An antibody Fv against 6-carboxy-5,6,7,8-tetrahydropterin synthase

The surface this antibody covers is a set of helices and their flanking loops on 6-carboxy-5,6,7,8-tetrahydropterin synthase from Lactobacillaceae. It offers exposed hydrophobic side chains, interspersed with acidic residues and a lysine. The structures and binding outcomes here are all computed estimates, and none has been measured.

The target sequence is: MSNKVLTYRLRTFINATHAVRWQGVQGVAHPHTWELILDIQPMTYPQPMKFEDIETVINDSIAVFSGEFLNTVAPFDDINPTLENFAEVLFDILTTALLKISCQLLDLSVGESPTRFINIALAQD

The starting Fv is: VH: EVQLVQSGAEVKKPGESLKISCKGSGYDLRDLIIGWVRQMPGKGLEWMGDILIWFSIAYYSEKFKVQVTISADKSISTAYLQWSSLKASDTAMYYCARLNEDLGLPFDYWGQGTLVTVSS VL: DIVMTQTPLSLSVTPGQPASISCRSSQSLEVSEDINALHWYLQKPGQSPQLLIYEANNRYEGVPDRFSGSGSGTDFTLKISRVEAEDVGVYYCMQNLGLNITFGQGTKVEIK

This is the structural model for those sequences.
């Protein structure tokens, strides 16, 4: 059995607007091009997977946010659409969606600008 | 306990719209994944798509992608299957069922089915 | 799409005798060692489908132990050690490895 693991790295973007709420009051709306970087492990290695199939799942999962005001899109109609909360929600969505095609999301970086990213990764043992 | 209750049987004419429902109970909405399965008269089972209820994010079979809309209302734990213009070939039994992540995503709980009849 | 082929499509069994249903996939369903994305369902007459076996060889809660699943990769088998009247219906295998979920054609089991 090999020590090596195959991971796929994919980058995509969401164009969306958000307004952070302060004490229940909606702040100023800010448009962003949100950058997503995903590290994905196919569970079926060495069986090959097509990038197009993985990309289809990713794109279908995030399309609900594209071109939207996040504050009106579940779950941000309830929770505050901060960078941190958006990253957490995206990690949960993408984890579930990728499991449907036997893929594990290992790592997600979400950027609100070229210089401001947060990273969520599976905890090591 | 998870229960899935579907809306009642429908008799429709070609060209009419239809929206049928599947109401779930007994589980955390964040984990609820509902699939739709078609069974044409005397035929086998066909997966149509599924939806993450909490997020209202649907995934479609390529065959059904342009034929139906799958949606949800998380406030009432309900998934929907919708046609804008029914055809006679849409006559079938339609099941909703839950995908269980802990078991490798099989359909573990099934609704009772909604019979849709489309005839001139 | 992954094509799922069941054989036989119809089976008549004397009560108390064993039955065996084959399901073959057009590509390997192995996810990891000993885990396959293959599940079995029974649809009794006039009823919704019910889960019998998940991940090729695990009996779902409440399913009698006369049902067992085996196989890996592309070839899978559902066995009923002693068929009872309540086992009548159509059996389906299902794969959920790929982008689209697909079912076998079904195997109708009847009592002689």

Numbering is sequential along each chain, with no antibody scheme. Antibody residues are marked heavy or light, and all others belong to the target.

At the start, CDR-H2 supplies much of the interface. Heavy Phe55 lies against Pro75, Val89 and Ile93, heavy Ile57 and Tyr59 rest on the helices, and heavy Asp50 forms a salt bridge with Lys100. In the framework, heavy Lys74 pairs with Asp77 and Asp78, while the light chain reaches Met43 and Ile101. Each trial is made on the template, meaning the best design so far, and judged against it.

Trial 1 is light L97T, in CDR-L3, where the leucine grazes Thr44, Lys100, Ile101 and Ser102. Set against the template, the variant is predicted to bind far more weakly. The Fv can no longer be placed reliably on the target. A shorter, polar, β-branched residue may support the loop less well, though such faint contacts leave the cause uncertain.

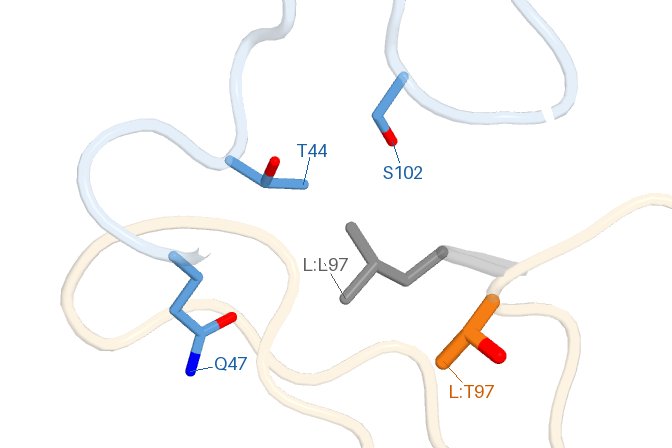
Light L97T, with the old side chain in gray, the new one in orange, and target Thr44, Gln47 and Ser102 in blue. Each close-up shows one of several predicted models, with close polar atoms joined by dashes; the text counts only contacts that most of the models share.

Trial 2 changes the neighboring position with light N96D. The asparagine has only a marginal contact with Lys100. According to the model, the edit likely diminishes binding greatly. No dependable bound arrangement emerges. An acid near a lysine might look attractive, and the contacts do not explain the loss.

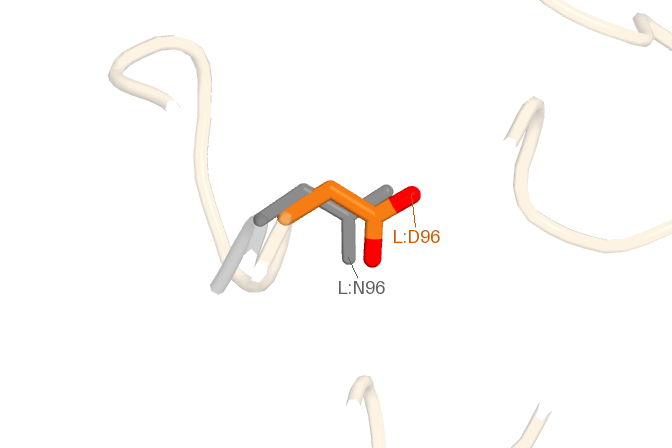
Light N96D laid onto the template's pose, with no target residue close enough to be drawn.

Trial 3 combines heavy I57R/Y59N with light E30H. Heavy Ile57 sits against Ser61, Val64 and Ile93. Heavy Tyr59 covers Asp60, Ser61, Ala97 and Lys100 and hydrogen-bonds to Ser61, while light Glu30, in CDR-L1, just brushes Thr44. The set is predicted to be strongly affinity-reducing, and its placement is uncertain. Putting a charge on a hydrophobic patch and removing a broad ring could both be costly, but the edits cannot be separated.

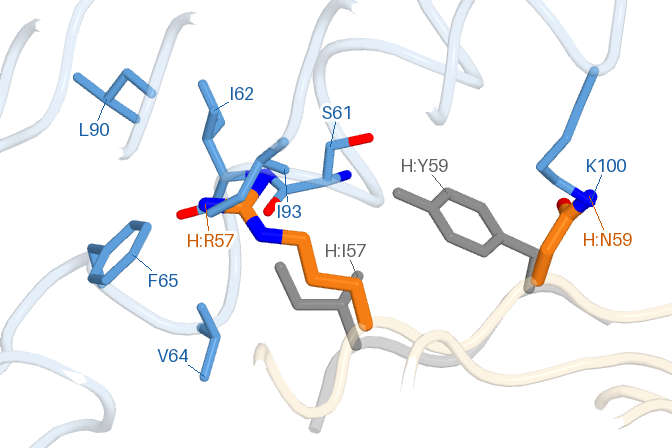
Heavy I57R/Y59N laid onto the template's pose, with target residues including Ser61, Val64, Ile93 and Lys100.

Trial 4 is light E30Q alone, replacing the acid that brushes Thr44 with an amide. Its computed binding is inferior to the template's. There is no trustworthy complex to inspect, and the slight original contact offers no explanation.

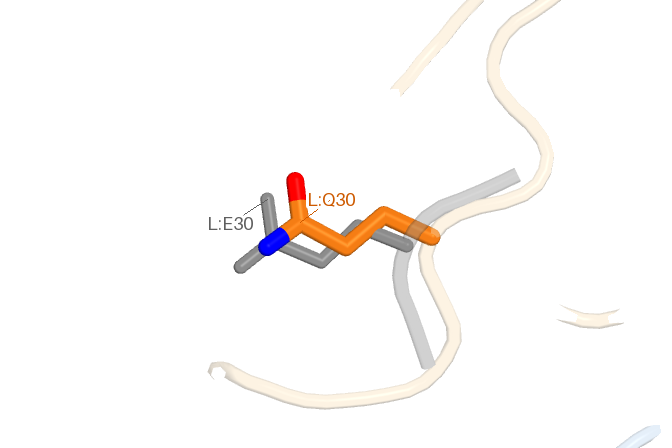
Light E30Q, with no target residue near enough to be drawn.

Trial 5 is heavy W54Y, in CDR-H2, where the tryptophan only skims Ala74 and Pro75. The model indicates that this likely enhances binding by a large margin, and the variant becomes the template. The tyrosine settles against Pro75 and heavy Lys74 gains contact with Ala74, although heavy Leu52 loses Thr96 and heavy Phe55 loses Val89. Aromatic rings pair well with proline, and the smaller ring probably fits this loop more closely than the indole.

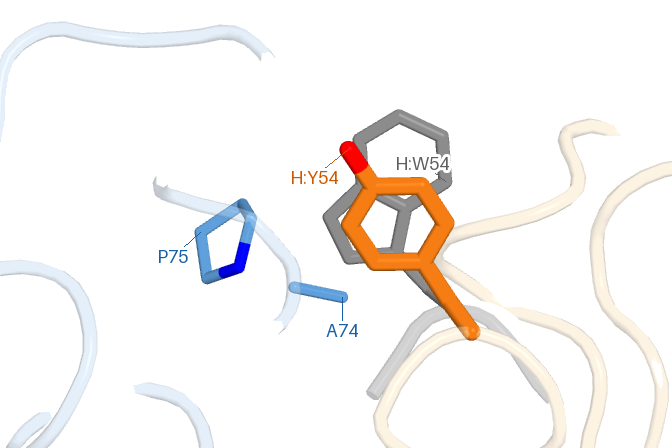
Heavy W54Y beside target Ala74 and Pro75.

Trial 6 is heavy I57L/Y59H, changing the isoleucine on Ser61, Val64 and Ile93 and the tyrosine that spans Asp60, Ser61, Ala97 and Lys100. The predicted effect is strongly affinity-reducing. No convincing complex forms in the model. Both substitutions are fairly conservative, so at least one of these positions seems sensitive to the exact side chain.

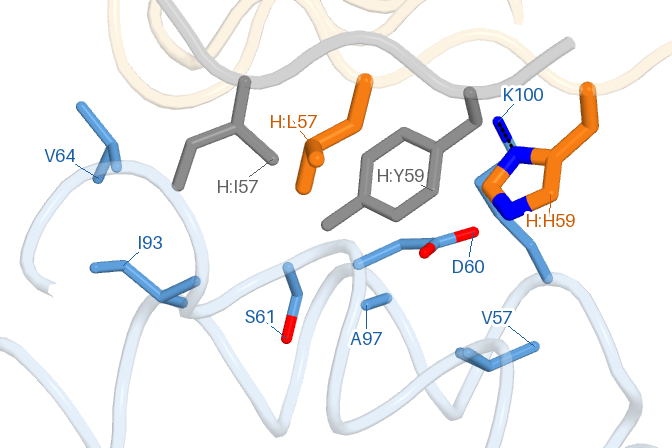
Heavy I57L/Y59H with target residues including Asp60, Ser61, Val64, Ile93, Ala97 and Lys100.

Trial 7 joins heavy G104F to light G98R/L99D. Heavy Gly104, in CDR-H3, has no persistent target contact. In CDR-L3, light Gly98 grazes Lys100 and Ile101, and light Leu99 lies against Asp53 and Ile101. Compared with the template, predicted binding is far poorer. The binding geometry is unresolved, and any of the edits, which replace flexible glycines and a contacting leucine, could be responsible.

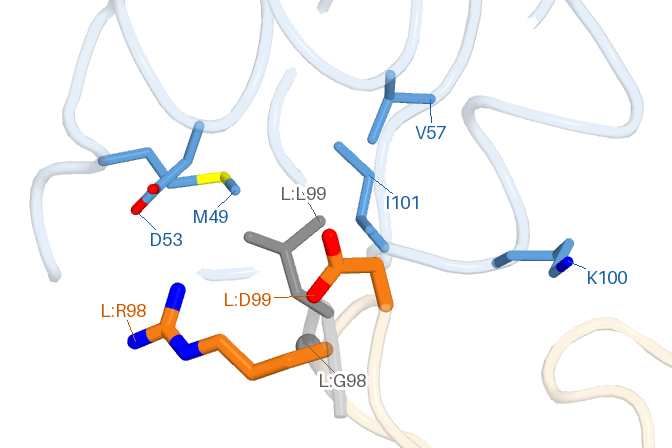
Light G98R/L99D with target Met49, Asp53, Val57, Lys100 and Ile101.

Trial 8 isolates heavy G104F, at the glycine that stays clear of the target. By the model's account, it likely has no effect on binding, and the template stays. The new ring meets Met43 and target Leu99. Heavy Leu52 and Phe55 recover Thr96 and Val89, but heavy Tyr59 loses its packing with Asp60 and Ser61, and light Leu99 leaves Asp53. Gains and losses may simply cancel.

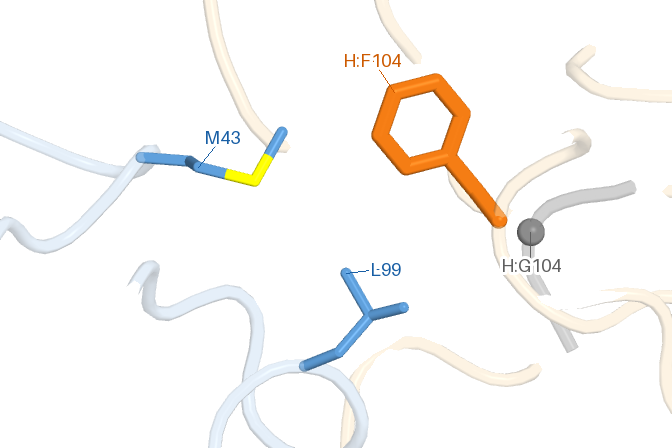
Heavy G104F with target Met43 and Leu99.

Trial 9 combines heavy E101V with light E30V/G98R. Heavy Glu101, in CDR-H3, hydrogen-bonds to Thr96 and rests against it and target Leu99. Light Glu30 brushes Thr44, and light Gly98 skims Lys100 and Ile101. The combination is computed to be affinity-enhancing and becomes the template.

Light Arg98 now lies along Met49 and Ile101 and hydrogen-bonds to the Ile101 backbone, while light Val31 gains a backbone-to-backbone hydrogen bond with Thr44. Both new valines make only glancing contacts. Heavy Tyr59 loses packing with Ser61 and Ala97, and light Leu99 with Asp53. Arginine's long aliphatic stem and polar tip plausibly suit this site, but it is not tested alone, so the credit belongs to the set.

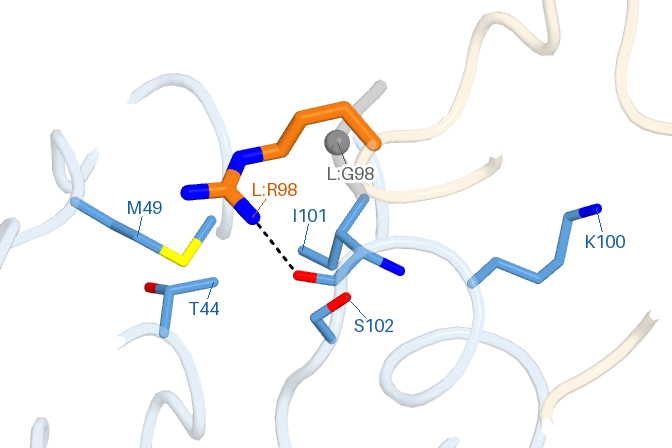
Light G98R with target Thr44, Met49, Lys100, Ile101 and Ser102.

Trial 10 is light L99D, at a leucine that now leans on Lys100. Set against the template, the variant has far inferior modelled binding. The aspartate scarcely reaches Lys100 and Ile101, light Arg98 loses Met49 and its hydrogen bond to Ile101, and heavy Ile57 leaves Ser61. The leucine probably provides nonpolar packing that steadies CDR-L3, which an opposite charge near the lysine does not replace.

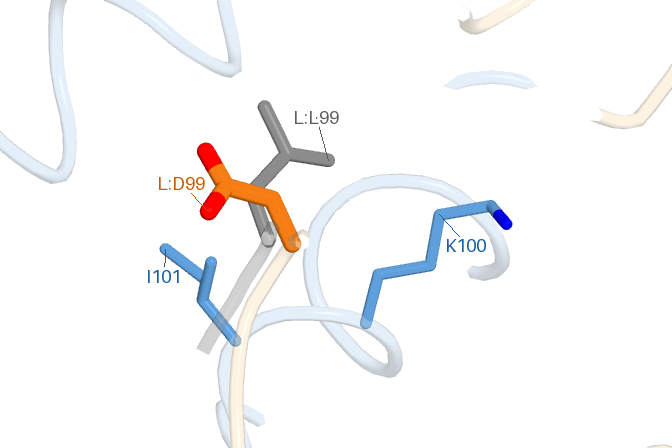
Light L99D with target Lys100 and Ile101.

Trial 11 pairs heavy P106L, in CDR-H3, with light S32V, in CDR-L1. The proline has no lasting target contact, and the serine just reaches Met43. The model suggests that the pair likely enhances binding, and both edits enter the template. Neither new residue holds a contact with the target. Elsewhere, light Leu99 gains Ile101 and a backbone-to-backbone hydrogen bond with Lys100, and heavy Phe55 gains Asp92. Heavy Ile57 leaves Ser61, and the hydrogen bonds from heavy Tyr59 to Ser61 and light Arg98 to Ile101 disappear. The benefit is presumably indirect, through loop shape, and could come from either edit.

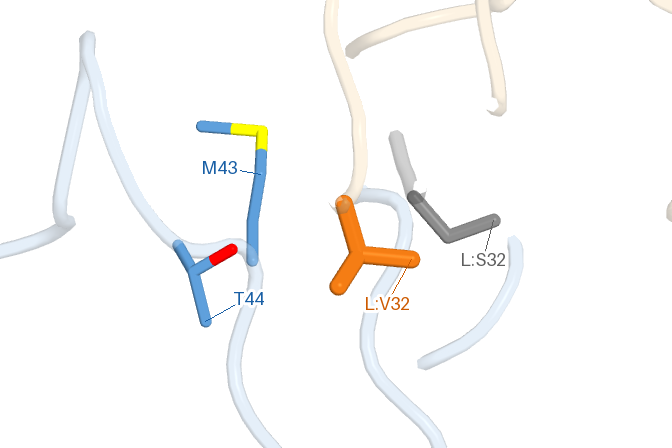
Light S32V with target Met43 and Thr44.

Trial 12 combines heavy S56L/G104F with light L99D. Heavy Ser56, in CDR-H2, grazes Ala74, heavy Gly104 has no regular partner, and light Leu99 holds Lys100 and Ile101. The set is predicted to be affinity-neutral and is not carried forward. Heavy Leu56 rests on Ala74 and heavy Phe104 on Met43 and target Leu99, whereas light Asp99 keeps only a faint contact with Lys100 and light Val31 loses Ser102. Added heavy-chain packing may offset what the light chain gives up.

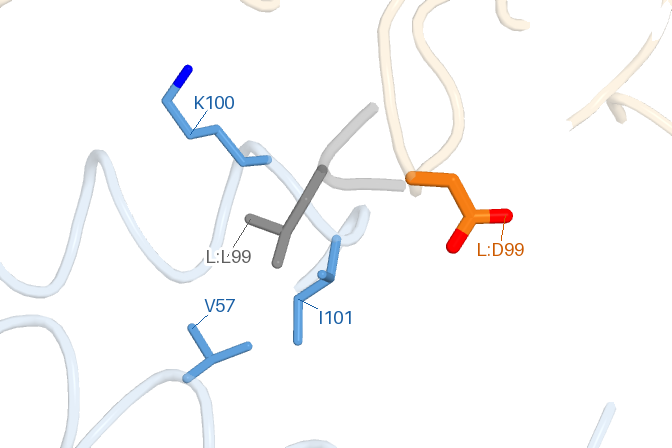
Light L99D with target Val57, Lys100 and Ile101.

Trial 13 is heavy F55Y, adding a hydroxyl to the ring seated among Pro75, Val89, Asp92 and Ile93. Its predicted binding is inferior to the template's. The tyrosine keeps those neighbors and even hydrogen-bonds to Asp92, and light Val32 picks up Met43. Stripping water from a hydroxyl in this largely nonpolar site may cost more than the new bond returns.

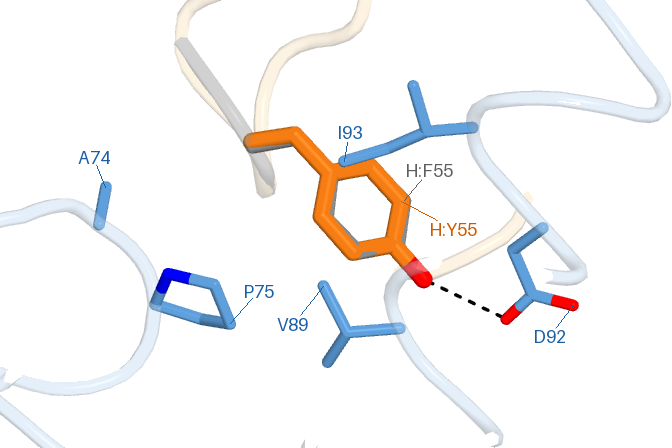
Heavy F55Y with target Ala74, Pro75, Val89, Asp92 and Ile93.

Trial 14 makes light L99D alone on the present template, where the leucine contacts Lys100 and Ile101 and bonds to the Lys100 backbone. From what the model says, it likely diminishes binding. The backbone bond survives, but the side-chain packing goes, and light Val31 loses Ser102. This again points to the value of a nonpolar side chain, and suggests that one or both heavy edits compensate in trial 12.

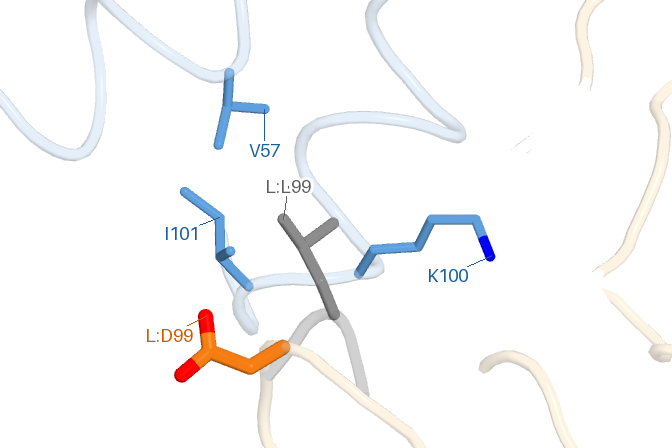
Light L99D near target Val57, Lys100 and Ile101.

Trial 15 is heavy F55Q, putting a flexible amide in place of the ring on Pro75, Val89, Asp92 and Ile93. The edit is computed to be strongly affinity-reducing. The Fv cannot be positioned with confidence. Together with the tyrosine result, this suggests that the site prefers a wholly nonpolar ring.

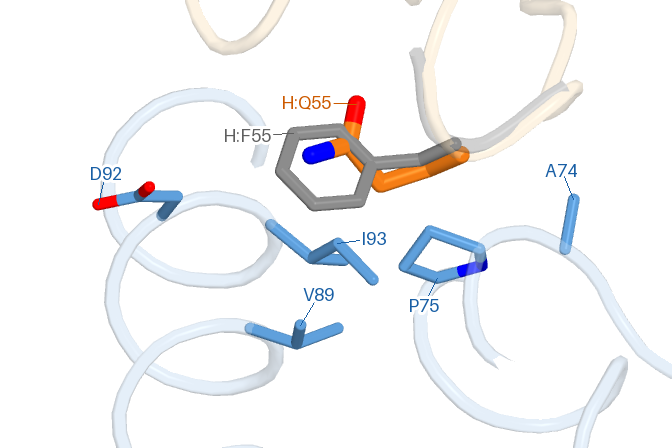
Heavy F55Q laid onto the template's pose, with target Ala74, Pro75, Val89, Asp92 and Ile93.

Trial 16 is heavy F55Y/A58S/L99N. Heavy Phe55 occupies the site just described, heavy Ala58 makes no consistent contact, and heavy Leu99, in CDR-H3, brushes Lys100. Against the template, predicted binding is far inferior. Heavy Tyr55 again keeps the ring's contacts and bonds to Asp92, heavy Ser58 stays clear of the target, and heavy Asn99 still only brushes Lys100. Heavy Ile33 gains Thr96, while light Leu99 loses Ile101. The drop exceeds that of heavy F55Y alone, so one or both added polar residues may disturb the support of the loops.

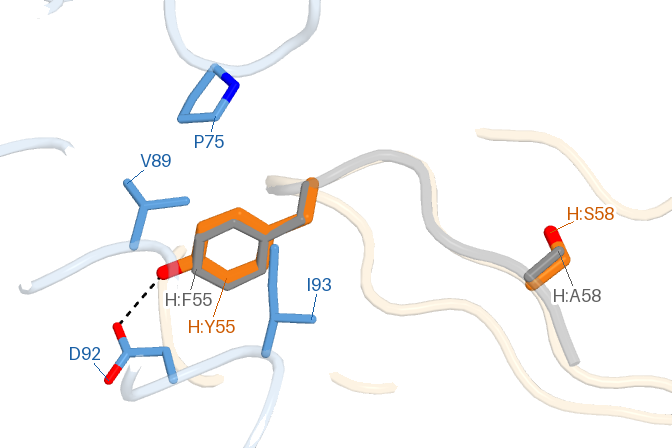
Heavy F55Y/A58S with target Pro75, Val89, Asp92 and Ile93.

The best design overall is the template from trial 11, carrying heavy W54Y/E101V/P106L and light E30V/S32V/G98R. It is predicted to bind far better than the starting Fv, and its interface is modelled with confidence.

Its sequence is: VH: EVQLVQSGAEVKKPGESLKISCKGSGYDLRDLIIGWVRQMPGKGLEWMGDILIYFSIAYYSEKFKVQVTISADKSISTAYLQWSSLKASDTAMYYCARLNVDLGLLFDYWGQGTLVTVSS VL: DIVMTQTPLSLSVTPGQPASISCRSSQSLVVVEDINALHWYLQKPGQSPQLLIYEANNRYEGVPDRFSGSGSGTDFTLKISRVEAEDVGVYYCMQNLRLNITFGQGTKVEIK

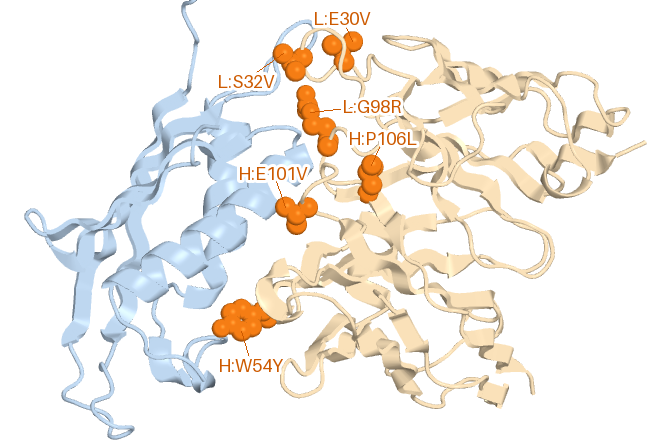
The whole final complex, with the target in pale blue, the binder in pale orange, and side chains that differ from the start as orange spheres.

The predictions favor closely fitted hydrophobic and aromatic side chains in CDR-H2: heavy Tyr54 on Pro75, heavy Phe55 among Pro75, Val89, Asp92 and Ile93, heavy Ile57 on Ile93, and heavy Tyr59 on Ala97 and Lys100. Heavy Leu52 and Leu105 add packing around Thr96, and salt bridges join heavy Arg30 to Asp92, heavy Asp50 to Lys100 and heavy Lys74 to Asp77, though no trial tests these supporting positions.

On the other side, they favor light Leu97 against Met43 and nonpolar light Leu99 against Lys100 and Ile101. Light Arg98 lies on Met43 and Ile101 and light Val30 on Pro46, both supported only as part of a combination. Backbone hydrogen bonds tie light Val31 to Thr44, light Leu97 to Ser102 and light Leu99 to Lys100.

The predictions argue against added polarity at heavy 55, changing heavy 57 and 59 together, threonine at light 97, glutamine at light 30, and aspartate at light 96 or 99 despite the nearby Lys100. On this surface they generally favor keeping well-fitted nonpolar packing over trading it for an extra hydrogen bond or a possible charge pair.